The target is small ribosomal subunit protein uS7 from Thermotoga neapolitana.

Target sequence: MRRRRAERRQIPPDPVYGDVLVAKLINKVMWDGKKTIAQKIVYGAFDIIKEKMKKDPLEVFRQAVENVKPVLEVRPRRVGGATYQVPIEVQEPRRTSLAIRWIVEAARAKKGRPMKEKLAEEIMAAYNNTGTAIKKKEDTHRMAEANRAFAHYRW

Starting nanobody, numbered sequentially along its chain: QVQLVESGGGLVQAGDSLRVSCAGSGFTFRLYAMGWFRQAPGKEREFVASISIIGRIYYADSVRGRFTISRDNAESMMYLQMNSLKPEDTAVYYCAAERFLLFGRVKEELVDYWGQGTQVTVSS

All structures and binding outcomes here are computer predictions, not laboratory measurements.

What does L102K do to the starting nanobody, our first reference? Its CDR3 residue Leu102 rests against the target's Leu72, His141 and Glu145, with a backbone hydrogen bond to Glu145.

Result: The variant is predicted to bind much more weakly and is set aside. It cannot be placed reliably on the target, perhaps because partly burying a charge is costly, even near a glutamate.

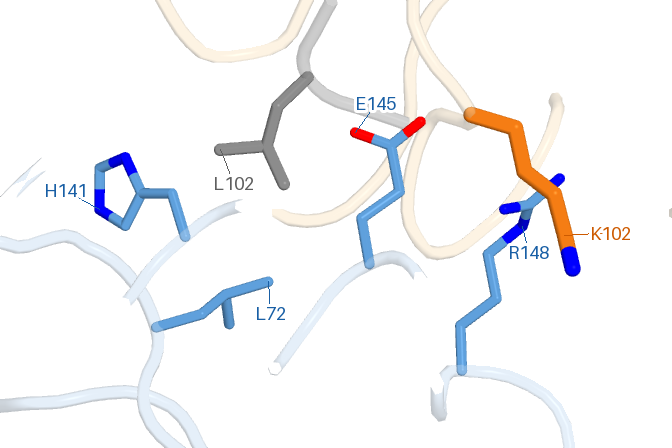
L102K laid onto the reference pose, with the old side chain gray, the new one orange, and target Leu72, His141, Glu145 and Arg148 blue. Here and below, any dashes link polar atoms that lie close in one sampled model; the text counts only contacts that most of the models share.

What happens with G104L in CDR3, where Gly104 makes no steady contact with the target?

Result: This design is predicted to bind more tightly and becomes the reference. Leu104 lies against target Glu145 and hydrogen-bonds to it through the backbone, while binder Leu101 gains contact with target Arg148. Replacing flexible glycine probably steadies the loop.

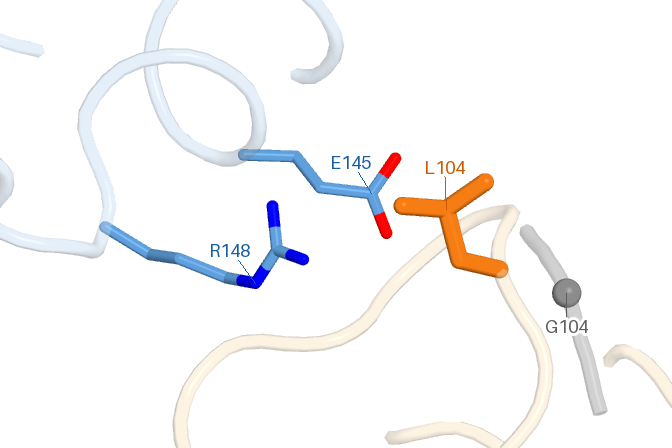
G104L beside target Glu145 and Arg148.

How do F103L and L104G fare together? Binder Phe103 touches the target helix at His141, Arg142 and Glu145, Leu104 touches Glu145, and both backbones bond to that glutamate.

Result: The pair is predicted to bind much more weakly, so the reference stands. The backbone bonds survive, but Leu103 misses His141, the side-chain contact at 104 disappears, and binder Arg99 loses its hold on target Ala151. Less coverage of the helix is a likely cause.

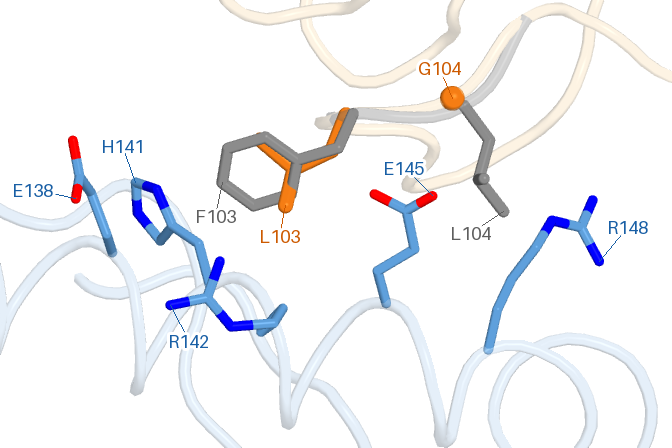
F103L and L104G near target His141, Arg142 and Glu145.

What about F100M with F103Y? In CDR3, Phe100 sits against target Leu72, Pro87 and Ala151, and Phe103 against His141, Arg142 and Glu145.

Result: Predicted to bind more tightly, this variant is the new reference. Met100 keeps those neighbours and reaches target Arg154, and Tyr103 adds a hydrogen bond to His141, although binder Arg99 eases away from Ala151. The flexible methionine, the added hydroxyl or both may be responsible.

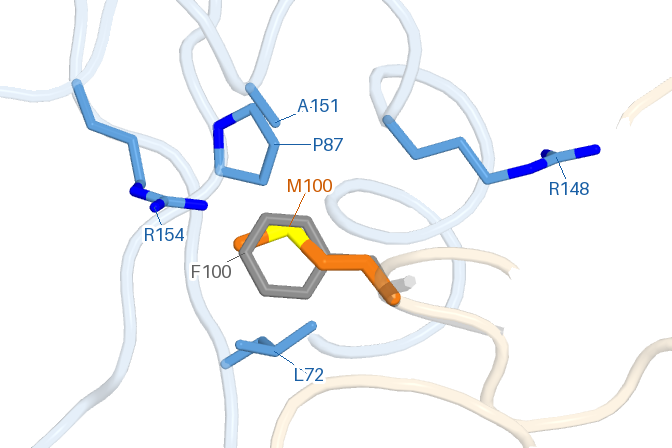
F100M among target Leu72, Pro87, Ala151 and Arg154.

What follows from Y103F with L104G? Binder Tyr103 hydrogen-bonds to target His141, while Leu104 meets Glu145 with both side chain and backbone.

Result: The nanobody is predicted to bind more weakly, and Tyr103 and Leu104 stay. Phe103 still covers the helix but lacks the bond to His141, and Gly104 has no lasting contact. Either loss could matter.

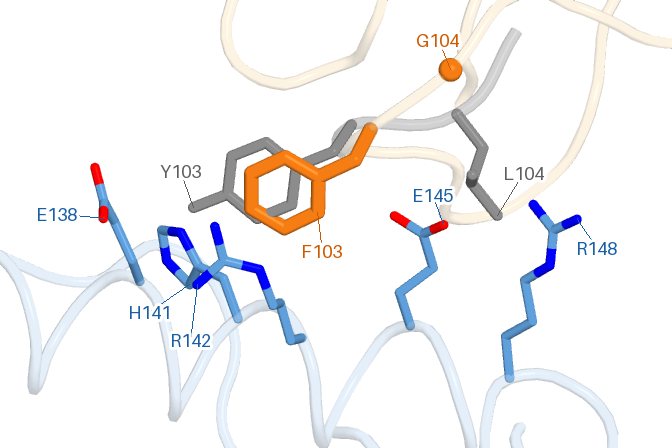
Y103F and L104G alongside target His141, Arg142 and Glu145.

What is the effect of R99K, given that Arg99 in CDR3 only grazes target Arg148, Ala149 and Ala151?

Result: It is predicted to bind about as tightly, leaving the reference unchanged. Lys99 settles against Ala151, but exchanging one long, positive side chain for another seems to matter little.

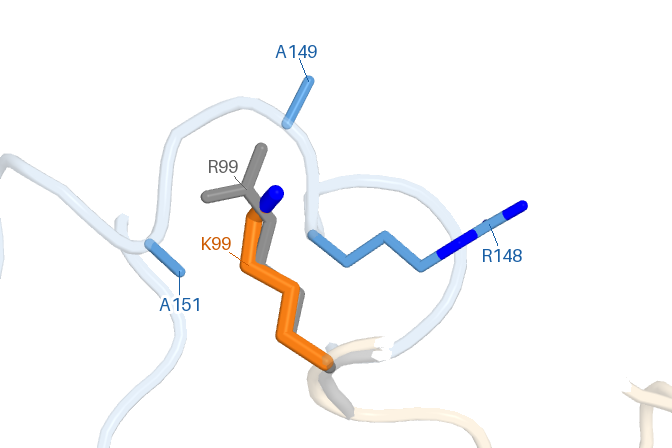
R99K next to target Arg148, Ala149 and Ala151.

How does the design respond to L31W and E98S? Leu31 in CDR1 touches target Glu89, and Glu98 in CDR3 forms a salt bridge with target Arg148.

Result: With both, it is predicted to bind much more weakly, and neither is kept. No dependable bound structure emerges. Serine cannot form the salt bridge and tryptophan may be too bulky, but this round cannot separate those effects.

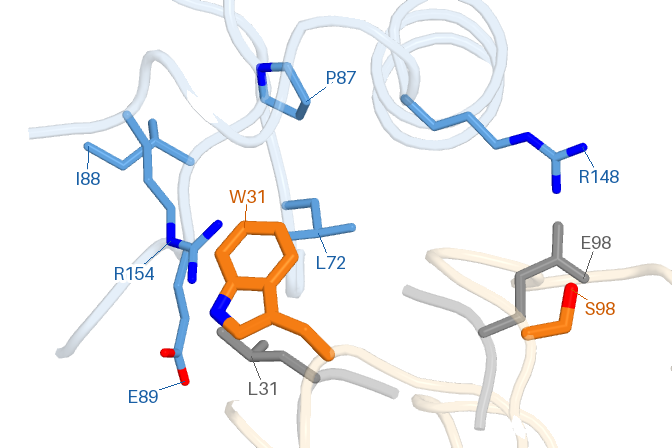
L31W and E98S, with target residues including Glu89 and Arg148.

What comes of pairing R99L with L102V? Binder Arg99 brushes the target around Arg148 and Ala151, while Leu102 contacts Leu72, His141 and Glu145.

Result: The combination is predicted to bind more tightly and takes over as the reference. Leu99 nestles against Ala151. Val102 gives up Leu72 but retains His141 and Glu145, backbone bond included, and binder Met100 loses target Arg154. The contacts alone do not explain the gain, though removing a positive charge near Arg148 may help.

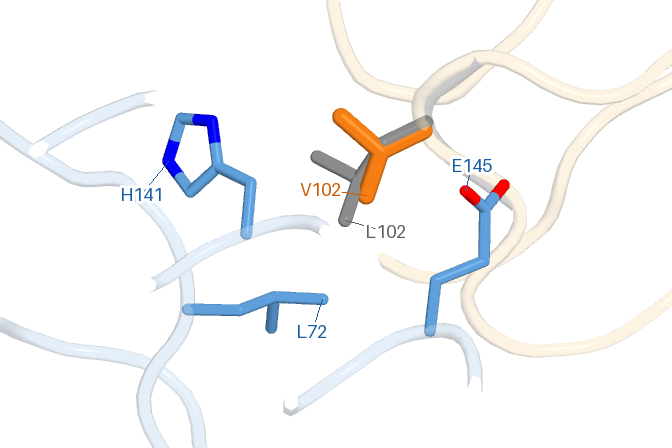
L102V with target Leu72, His141 and Glu145.

What if I53Y and L104I are made together? Ile53 in CDR2 leans on target Leu72, and binder Leu104 on Glu145.

Result: This variant is predicted to bind much more weakly and is dropped. Tyr53 adds contact with target Val71 and a hydrogen bond to Glu89, and Ile104 preserves the Glu145 interactions, but binder Ile54 loses Val71. Tyrosine may displace its neighbour, or isoleucine's branching near the backbone may strain CDR3.

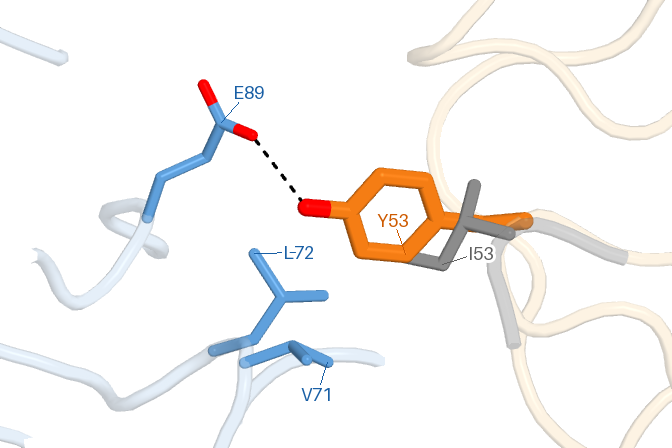
I53Y beside target Val71, Leu72 and Glu89.

Where does Y103E lead? In the reference, binder Tyr103 lies along target Glu138, His141 and Arg142, and hydrogen-bonds to His141.

Result: The glutamate version is predicted to bind more weakly, so tyrosine remains. Only the backbone bond to target Glu145 persists. Losing the ring probably uncovers the helix, and the nearby target glutamates may repel the new charge.

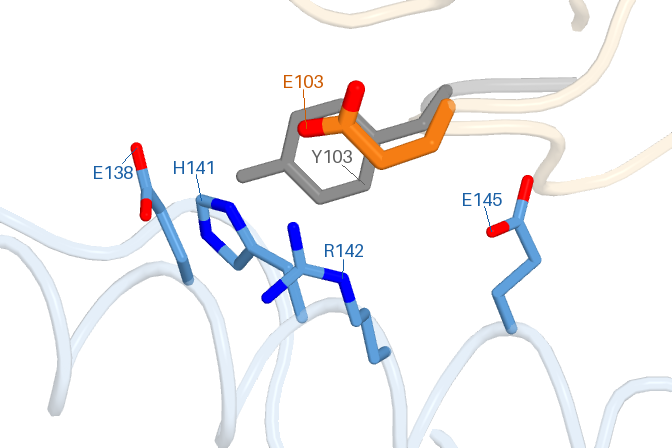
Y103E near target Glu138, His141, Arg142 and Glu145.

How do R30Y and L101M compare with the reference? Arg30 in CDR1 makes a salt bridge with target Glu89, and Leu101 in CDR3 touches Arg148.

Result: Together they yield a design predicted to bind more weakly, which is not kept. Tyr30 touches and hydrogen-bonds to Glu89, Met101 still meets Arg148, and binder Ile54 leaves target Val71. The lost charge pairing is a plausible cause, though neither substitution is tested alone.

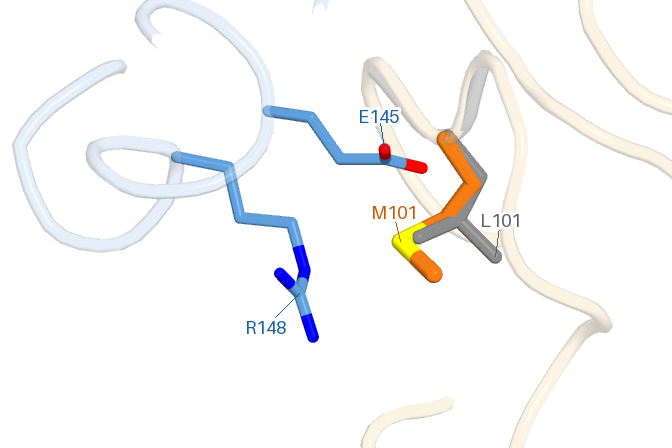
L101M by target Glu145 and Arg148.

What do I54L and L104H bring? Ile54 in CDR2 contacts target Val71, while binder Leu104 touches Glu145 and bonds to it through the backbone.

Result: The reference holds, as this variant is predicted to bind more weakly. Leu54 also reaches target His141, and binder Arg30 and Leu101 gain contact with Glu89 and Glu145 respectively. His104 hydrogen-bonds to Glu145, but its backbone bond is gone and binder Val102 no longer rests against that residue. This rearrangement may outweigh the additions.

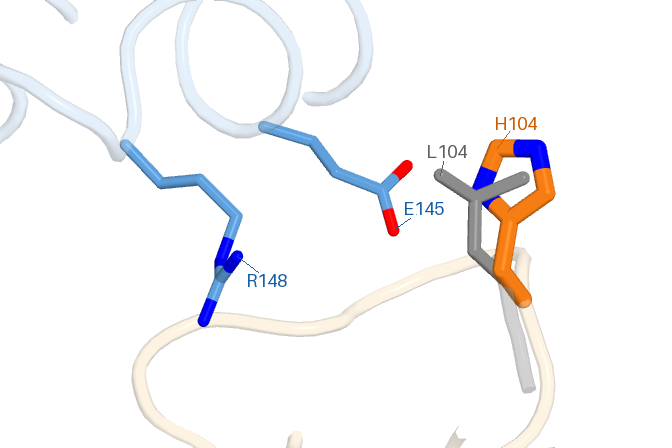
L104H with target Glu145 and Arg148.

What happens when L99Q accompanies V102N? Binder Leu99 touches target Ala151, and Val102 sits against His141 and Glu145.

Result: The design is predicted to bind much more weakly and is discarded. Its placement on the target is uncertain. Both substitutions put polar amides at hydrophobic contact points, where shedding water is probably costly.

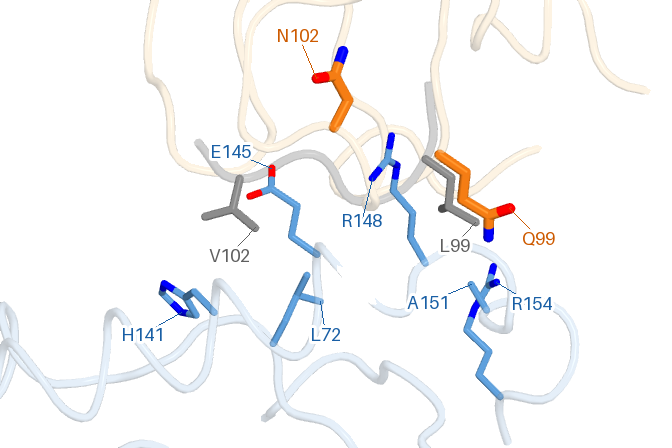
V102N and L99Q laid onto the reference pose, near target His141, Glu145 and Ala151.

How does L31F fare in CDR1, where Leu31 lies against target Glu89?

Result: With phenylalanine the nanobody is predicted to bind much more weakly, so leucine stays. Phe31 still touches Glu89, and the contacts do not explain the drop. A large, rigid ring may fit poorly here.

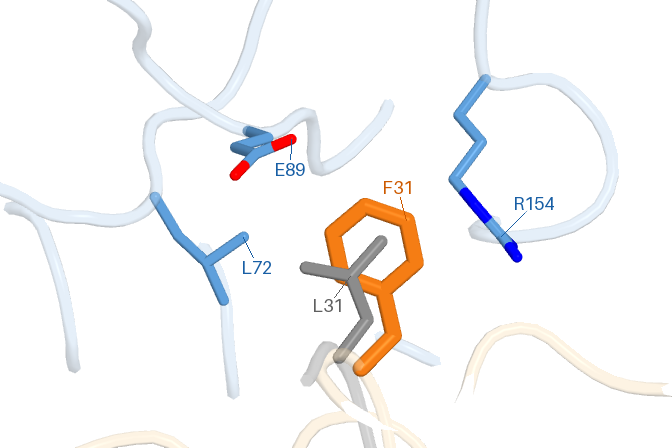
L31F among target Leu72, Glu89 and Arg154.

What does I54W do in CDR2, where Ile54 rests on target Val71?

Result: It is predicted to bind much more weakly and is not adopted. Trp54 touches target His141 instead of Val71, suggesting that the ring is too large for isoleucine's place.

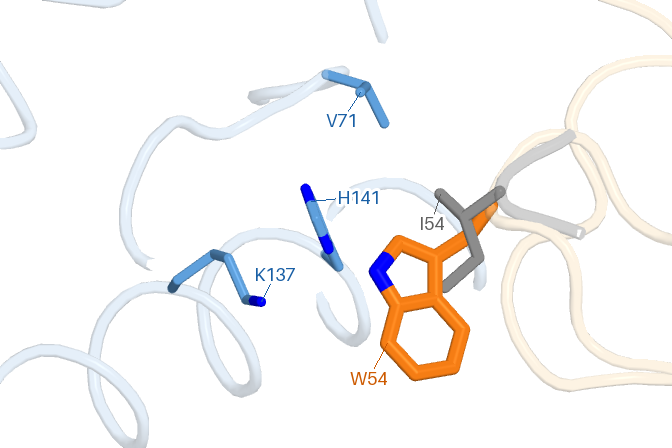
I54W with target Val71, Lys137 and His141.

Which design is best overall? It is the reference from round 8, carrying R99L, F100M, L102V, F103Y and G104L. Its interface is modelled with confidence, and it is predicted to bind much more tightly than the starting nanobody.

Final sequence: QVQLVESGGGLVQAGDSLRVSCAGSGFTFRLYAMGWFRQAPGKEREFVASISIIGRIYYADSVRGRFTISRDNAESMMYLQMNSLKPEDTAVYYCAAELMLVYLRVKEELVDYWGQGTQVTVSS

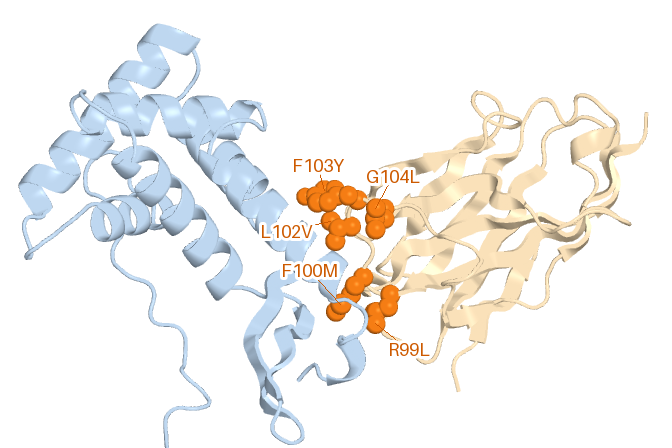
The final complex, with the target pale blue, the binder pale orange and the substituted side chains as orange spheres.

What does this target want from a binder? The predictions favor a largely hydrophobic CDR3 whose backbone at positions 102 to 104 hydrogen-bonds to target Glu145. They favor an aliphatic residue such as valine at 102, tyrosine at 103 to cover the helix and bond to His141, and leucine over glycine at 104. Nearby, binder Leu99 meets target Ala151, Met100 covers Leu72 and Pro87, and Leu101 lies against Arg148. Of the retained substitutions, only G104L shows its benefit alone, since the others arrive in pairs.

Around this core, the favored design keeps salt bridges from binder Arg30 to target Glu89 and from binder Glu98 to target Arg148. It also keeps aliphatic Leu31, Ile53 and Ile54 against the target's Glu89, Leu72 and Val71 respectively. The predictions argue against lysine at 102, glutamate at 103 and aromatic rings at 31 or 54. With less certainty, because the evidence comes from paired substitutions, they also discourage tyrosine at 53, polar amides at 99 and 102, and giving up either salt bridge.